The binder covers a patch of beta sheet and neighboring loops on a DUF4440 domain-containing protein from Sphingomonadales. This surface mixes hydrophobic side chains with glutamates and prolines.

Target sequence: MRFALLLAGALALAACNRDKPAPQPTVEEPQVADIEAALTDSAAGWNEGDMTRFLDIYSGDPRTAFVGGEEVIHGRGEIETRYRDRYDWSGPDPSDRGVLSFFTEDFRPLGQNHALYVGQYVLEYPEGKPPATGWTSLVFERDEGGHWRIISDHSS

Starting binder: MEEFRRVTVRIRSRRRIERVLRRFVRRYGDRARIAHHRYNGYDKYPVLINRNIFFFAYLKDGELTISAWLDEENREIFRELVRALRRE

The predicted pose of the binder on its target:
Amino acid sequence: MRFALLLAGALALAACNRDKPAPQPTVEEPQVADIEAALTDSAAGWNEGDMTRFLDIYSGDPRTAFVGGEEVIHGRGEIETRYRDRYDWSGPDPSDRGVLSFFTEDFRPLGQNHALYVGQYVLEYPEGKPPATGWTSLVFERDEGGHWRIISDHSS
Amino acid sequence: MEEFRRVTVRIRSRRRIERVLRRFVRRYGDRARIAHHRYNGYDKYPVLINRNIFFFAYLKDGELTISAWLDEENREIFRELVRALRRE
Repeated sequence: MRFALLLAGALALAACNRDKPAPQPTVEEPQVADIEAALTDSAAGWNEGDMTRFLDIYSGDPRTAFVGGEEVIHGRGEIETRYRDRYDWSGPDPSDRGVLSFFTEDFRPLGQNHALYVGQYVLEYPEGKPPATGWTSLVFERDEGGHWRIISDHSS
Repeated sequence: MEEFRRVTVRIRSRRRIERVLRRFVRRYGDRARIAHHRYNGYDKYPVLINRNIFFFAYLKDGELTISAWLDEENREIFRELVRALRRE
């Protein structure tokens, strides 16, 4: 977790007790469009067979969590192992993995640098079988570079 | 139970496709979603209605392909979408 809360708290408390105005940049309220852009980029990795690009959306914090099926795992390395073992990444063709899209169901800021996202994922299989779909509940954290990263992923 | 269906339509403009699709899904209000992304030279437009009806549109080189796994619930909706894209 970054120090964004301390900056917001310092700004709120400084109204009565200031040594000098802090030259803090204005942090924009979390926007669903930014979360959707991050997910679109991750899905592009999935759809092109680029597992590294797909997984870049996950935070590198070792407490980053994935909950799905009967498993709870922590850390991007263990999440990578899960996706490597469950899907064929040997080529760019997404036919067996499915073509991934996300549809936003709900979005809620949890402060300046965190947000809850609920979405429906869809995996399209060209002519092979009906699409697969499920729900994902994601907690996002804005890192020091301004990038939105998943710190908790609960997917069904 | 489901039947795979694919229809190809010649459409000259991505903007026309987007306009037709947005007008079509507007009939369903908040129950419909449309996405857009690019993949391997295709413009792709997944359409979701009532969280369980999926139509997939792909555009490349002026040719739009629309596909779905059809059942009794969505068959007529799919036909209406195809007609709208053909300017019926």

All structures and binding outcomes here come from calculation, not experiment. Mutations are always in the binder, and three-letter names such as Phe103 denote target residues unless assigned to the binder.

## Trial 1

Leucine 48 packs against Phe103, serine 67 grazes Glu124, and tryptophan 69 lies along Lys129 to Pro131, hydrogen-bonding to the Lys129 backbone. What follows from mutating leucine 48 to histidine, serine 67 to tyrosine and tryptophan 69 to phenylalanine?

Prediction: The variant greatly underperforms the start in silico and cannot be placed reliably. Phenylalanine cannot make tryptophan's hydrogen bond, but any of the three mutations could be responsible.

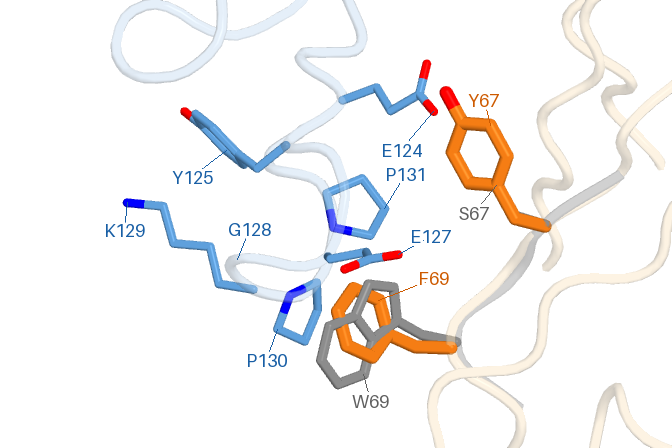
Tryptophan 69 to phenylalanine and serine 67 to tyrosine, overlaid on the earlier pose near Glu124 and Pro130, with old side chains gray, new ones orange and target residues blue. Here and below, any dashes link polar atoms that lie close in one sampled model; the text follows the consensus of the predictions, so the two can differ.

## Trial 2

Arginine 33 rests on Phe103 and hydrogen-bonds to the Thr104 backbone. How does arginine 33 to glutamate fare?

Prediction: It underperforms the start by a wide margin in silico, with no dependable pose. Glutamate cannot donate that hydrogen bond and may be repelled by nearby Glu105.

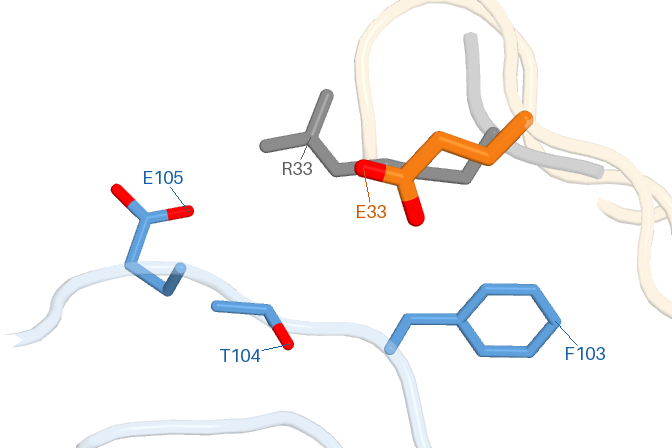
Arginine 33 to glutamate, beside Phe103, Thr104 and Glu105.

## Trial 3

Threonine 8 has no lasting target contact, while tyrosine 58 packs against and hydrogen-bonds to Glu124. What about threonine 8 to arginine with tyrosine 58 to glutamine?

Prediction: The pair outperforms the start in silico and becomes the best design so far. The arginine finds no steady partner and the glutamine only brushes Glu124, so the contacts leave the gain unexplained.

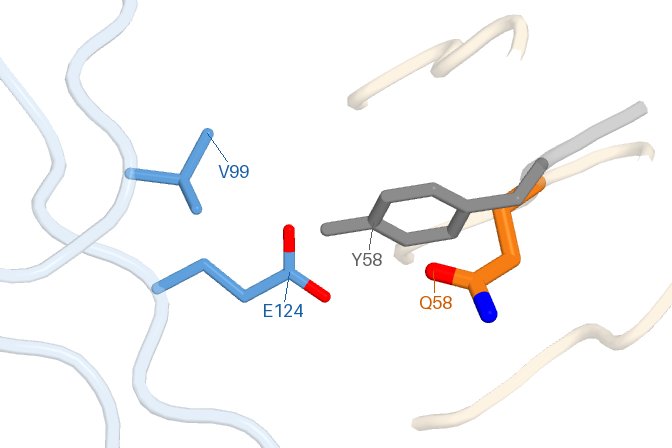
Tyrosine 58 to glutamine, near Val99 and Glu124.

## Trial 4

Phenylalanine 4 now lacks a steady contact, arginine 6 forms a salt bridge with Glu127, and alanine 35 skims Phe102 and Phe103. What do phenylalanine 4 to tyrosine, arginine 6 to glutamate and alanine 35 to lysine do?

Prediction: Together they outperform the best design so far in silico and are kept. The salt bridge goes, the tyrosine meets Gly128, and the lysine lies against Phe103 while hydrogen-bonding to the Phe102 backbone. Lysine's reach may help, though its share is not isolated.

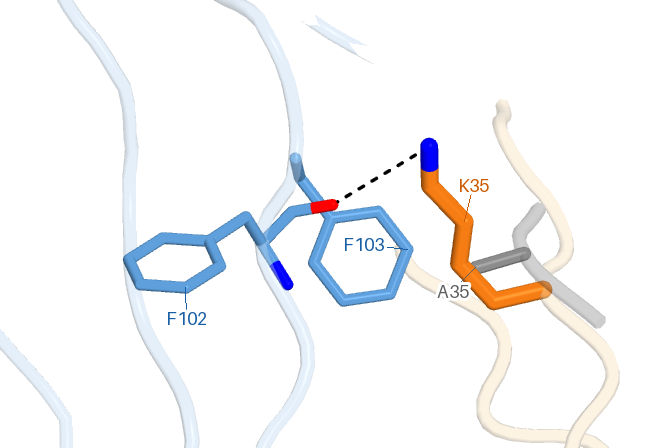
Alanine 35 to lysine, beside Phe102 and Phe103.

## Trial 5

Glutamate 80, in the binder's second helix, makes no steady target contact. Does glutamate 80 to arginine matter?

Prediction: In silico it roughly matches the best design so far and is not kept. Arginine also finds no partner, which probably makes the charge reversal harmless.

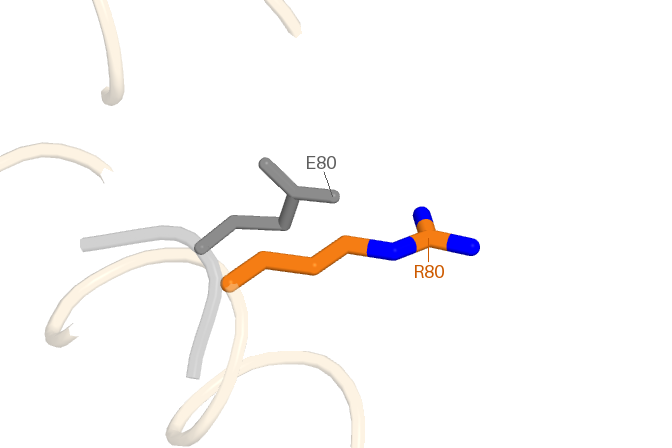
Glutamate 80 to arginine, with no target residue close enough to draw.

## Trial 6

Arginine 33 and lysine 35 touch Phe103, the lysine also bonds to Phe102, and phenylalanine 56 covers Val122, Glu124 and Pro131. What comes of arginine 33 to glutamate, lysine 35 to glutamine and phenylalanine 56 to tyrosine?

Prediction: This set severely underperforms the best design so far in silico, and no reliable pose emerges. Glutamate 33 was damaging alone and may suffice to explain this.

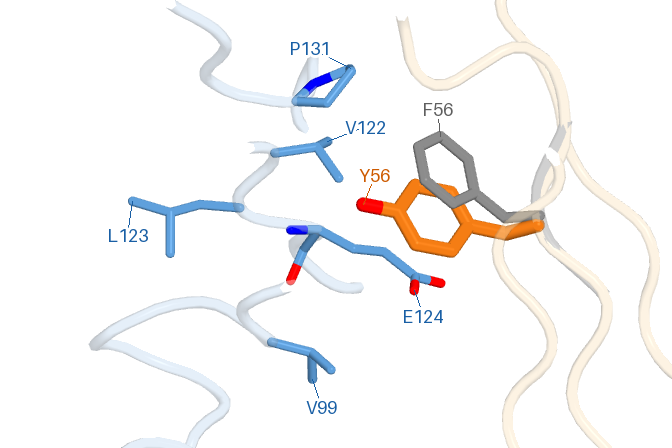
Phenylalanine 56 to tyrosine, overlaid on the earlier pose near Val122, Glu124 and Pro131.

## Trial 7

Lysine 44 pairs with Glu124, loop arginine 51 engages Glu105, Gln120 and Trp135, and phenylalanine 54 touches Phe103, Val122 and Thr133. How do lysine 44 to alanine, arginine 51 to lysine and phenylalanine 54 to leucine compare?

Prediction: They underperform the best design so far in silico. Position 51 keeps only Glu105, and the Glu124 salt bridge disappears, while leucine retains phenylalanine's partners. Smaller side chains may cover the sheet less well.

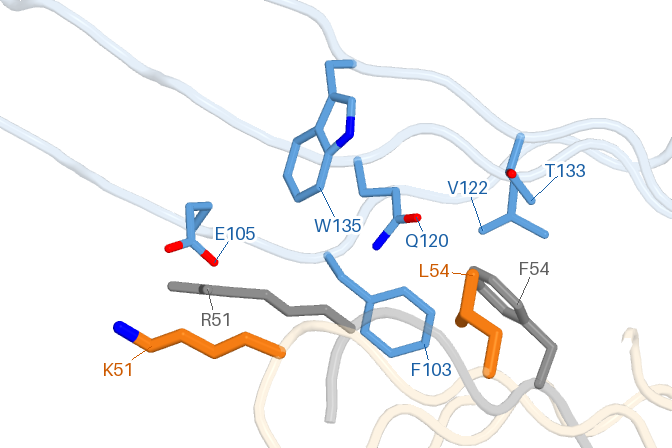
Phenylalanine 54 to leucine and arginine 51 to lysine, near Phe103, Glu105, Val122 and Trp135.

## Trial 8

Leucine 48, on the binder's third strand, leans on Phe103. What is the effect of leucine 48 to glutamine?

Prediction: Glutamine outperforms leucine in silico and joins the best design so far. It keeps the Phe103 contact and adds a hydrogen bond to Gln120, suggesting that an amide suits this partly polar spot. The pose also shifts, bringing binder Tyr4 onto Pro130 and Pro131.

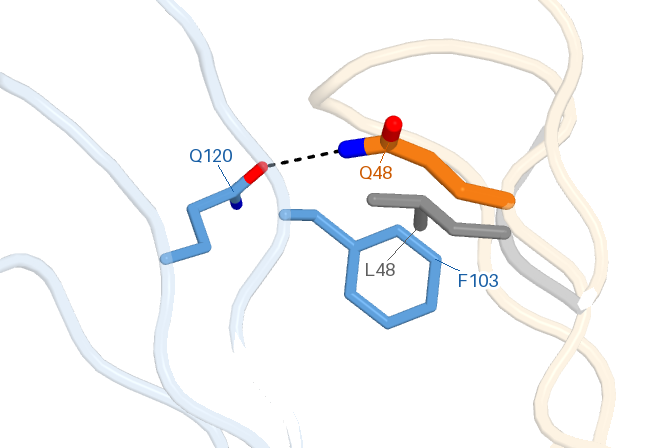
Leucine 48 to glutamine, with Phe103 and Gln120.

## Trial 9

Histidine 37 touches Val99 and hydrogen-bonds to Ser101, tyrosine 39 contacts Asn47, Pro94 and Val99, and asparagine 52 has no steady partner. What happens with histidine 37 to valine, tyrosine 39 to alanine and asparagine 52 to arginine?

Prediction: The variant is about level with the best design so far in silico and is not adopted. Positions 37 and 39 retain only Val99, but new contacts from binder Asn40 to Pro94 and Ser95 may compensate.

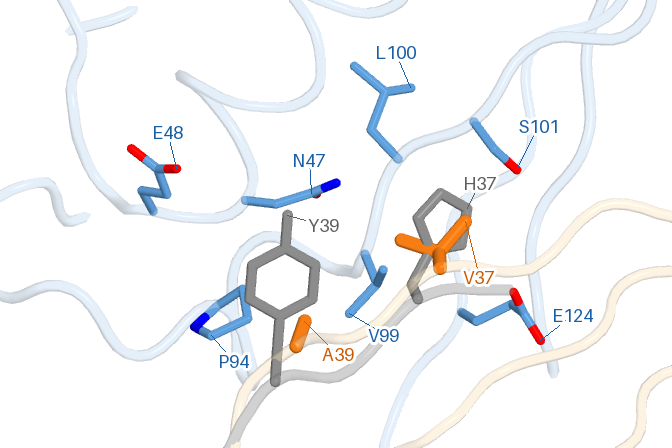
Histidine 37 to valine and tyrosine 39 to alanine, near Asn47, Pro94, Val99 and Ser101.

## Trial 10

Isoleucine 53, on the binder's fourth strand, has no persistent target contact. Does isoleucine 53 to alanine matter?

Prediction: It underperforms the best design so far in silico. Alanine makes no contact either, yet contacts with Glu127 and Gln120 vanish elsewhere. Isoleucine may brace the binder's fold.

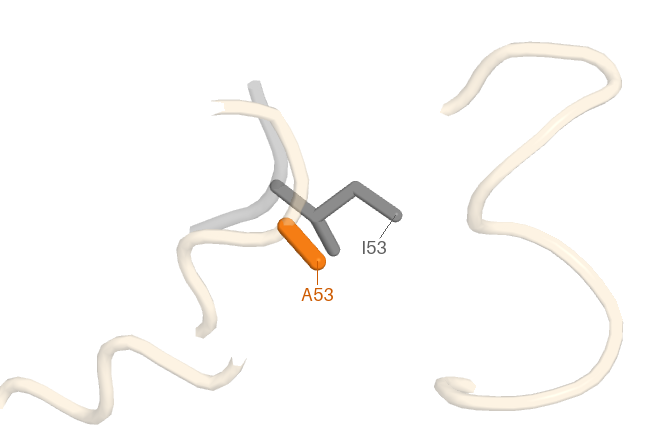
Isoleucine 53 to alanine, with no target residue within drawing range.

## Trial 11

Lysine 44 now lies across Val99 and Glu124 and hydrogen-bonds to the Tyr125 backbone, while threonine 65 touches Glu127. How do lysine 44 to asparagine and threonine 65 to valine fare?

Prediction: In silico, they heavily underperform the best design so far. Asparagine only hydrogen-bonds to Glu124, valine leaves Glu127, and binder Tyr4 comes off the prolines. Reduced packing on both sheet and loop is a plausible cause.

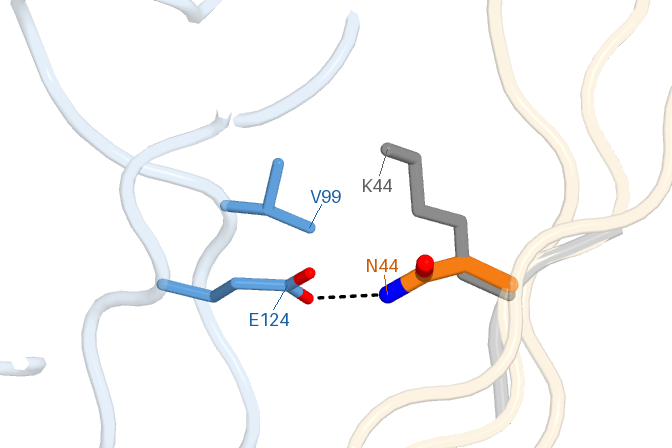
Lysine 44 to asparagine near Val99 and Glu124, with the old binder overlaid on the new pose.

## Trial 12

Tyrosine 4 sits on Pro130 and Pro131, glutamate 6 contacts Glu127 and Gly128, and glutamine 48 bridges Phe103 and Gln120. What about tyrosine 4 to tryptophan, glutamate 6 to valine and glutamine 48 to phenylalanine?

Prediction: The trio sharply underperforms the best design so far in silico, yielding no trustworthy pose. Added bulk or forfeited hydrogen bonds to Gly128 and Gln120 could be to blame.

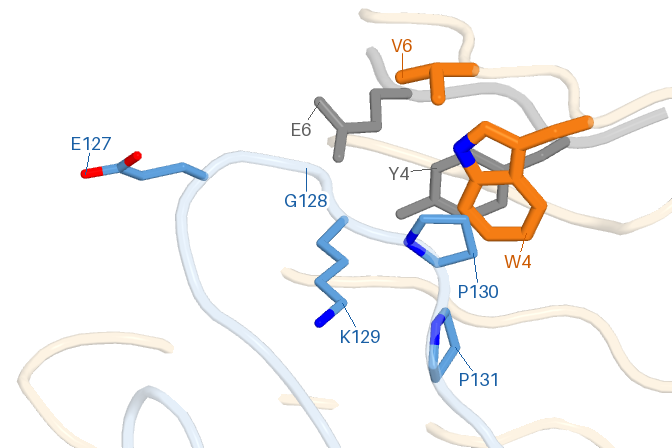
Tyrosine 4 to tryptophan and glutamate 6 to valine, along the loop from Glu127 to Pro131.

## Trial 13

Lysine 35 engages Phe102 and Phe103, tyrosine 39 meets Asn47, Pro94 and Val99, and threonine 65 touches Glu127. What results from lysine 35 to glutamate, tyrosine 39 to isoleucine and threonine 65 to serine?

Prediction: By a large margin, they underperform the best design so far in silico. Isoleucine keeps tyrosine's partners, so the likelier causes are glutamate's loss of the Phe102 backbone bond and serine's loss of Glu127.

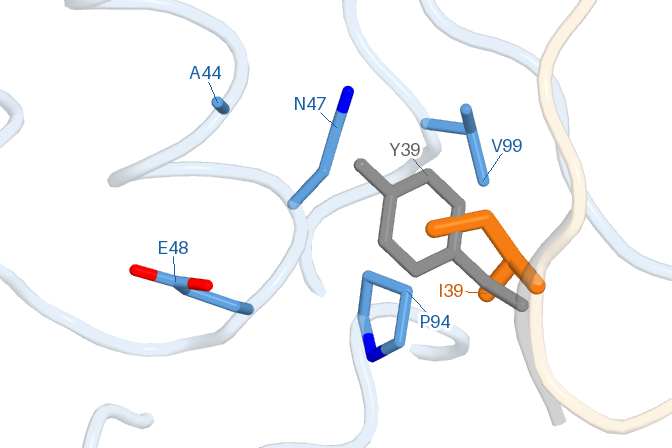
Tyrosine 39 to isoleucine, near Asn47, Pro94 and Val99.

## Trial 14

Tyrosine 4 covers Pro130 and Pro131, and loop asparagine 40 hydrogen-bonds to Asp93. How do tyrosine 4 to valine and asparagine 40 to histidine compare?

Prediction: This variant greatly underperforms the best design so far in silico. Valine loses the prolines, probably being too short, and histidine trades Asp93 for Pro92. Either change could account for the drop.

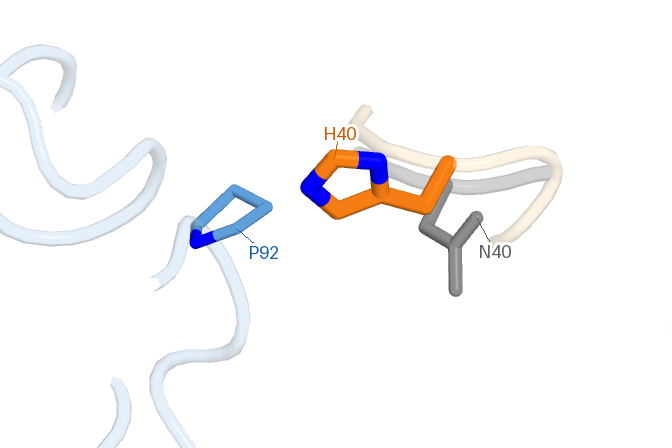
Asparagine 40 to histidine near Pro92, with the old binder overlaid on the new pose.

## Trial 15

Helical arginine 27 has no steady partner, while lysine 44 contacts Val99, Glu124 and Tyr125. What do arginine 27 to glutamate and lysine 44 to phenylalanine do?

Prediction: They perform on a par with the best design so far in silico and are not kept. The glutamate stays unengaged, and the ring packs against Val99, Glu124 and Pro126, suggesting that packing matters more than charge at position 44.

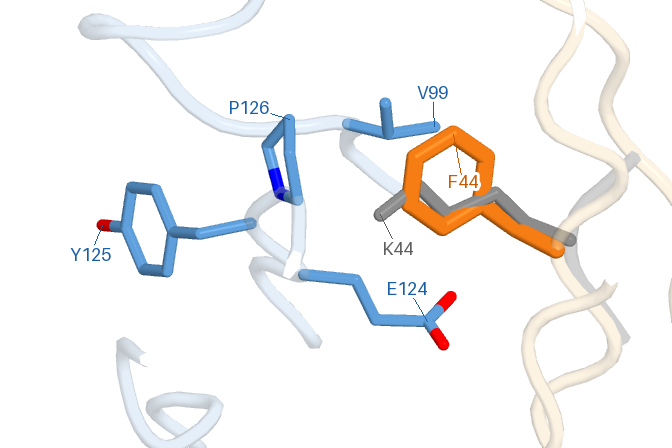
Lysine 44 to phenylalanine, with Val99, Glu124, Tyr125 and Pro126.

## What the predictions favor

The overall best design comes from trial 8 and far outperforms the start in silico, with a confidently modelled interface. It carries threonine 8 to arginine, tyrosine 58 to glutamine, phenylalanine 4 to tyrosine, arginine 6 to glutamate, alanine 35 to lysine and leucine 48 to glutamine.

Final binder: MEEYREVRVRIRSRRRIERVLRRFVRRYGDRARIKHHRYNGYDKYPVQINRNIFFFAQLKDGELTISAWLDEENREIFRELVRALRRE

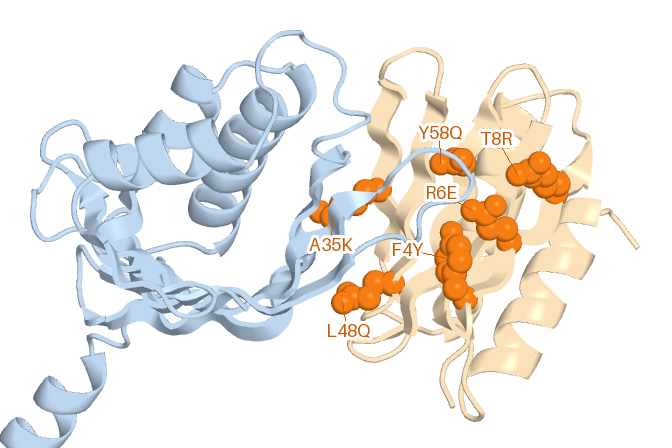
The final complex, with the target pale blue, the binder pale orange and side chains that differ from the start as orange spheres.

Around the target's Phe103, the predictions favor side chains that can both pack and hydrogen-bond: binder Arg33, Lys35 and Gln48. Binder Phe54 and Phe56 cover Val122, binder Arg51 pairs with Glu105, and position 44 appears to need enough reach to pack on Val99. Along the target loop from Glu127 to Pro131, the favored design uses rings at positions 4 and 69 and threonine at 65.

Single mutations argue against glutamate at 33 and against trimming the isoleucine at 53. Combined mutations caution, less certainly, against an acid at 35, an aromatic ring at 48, short side chains at 4 or 44, and replacing the threonine at 65.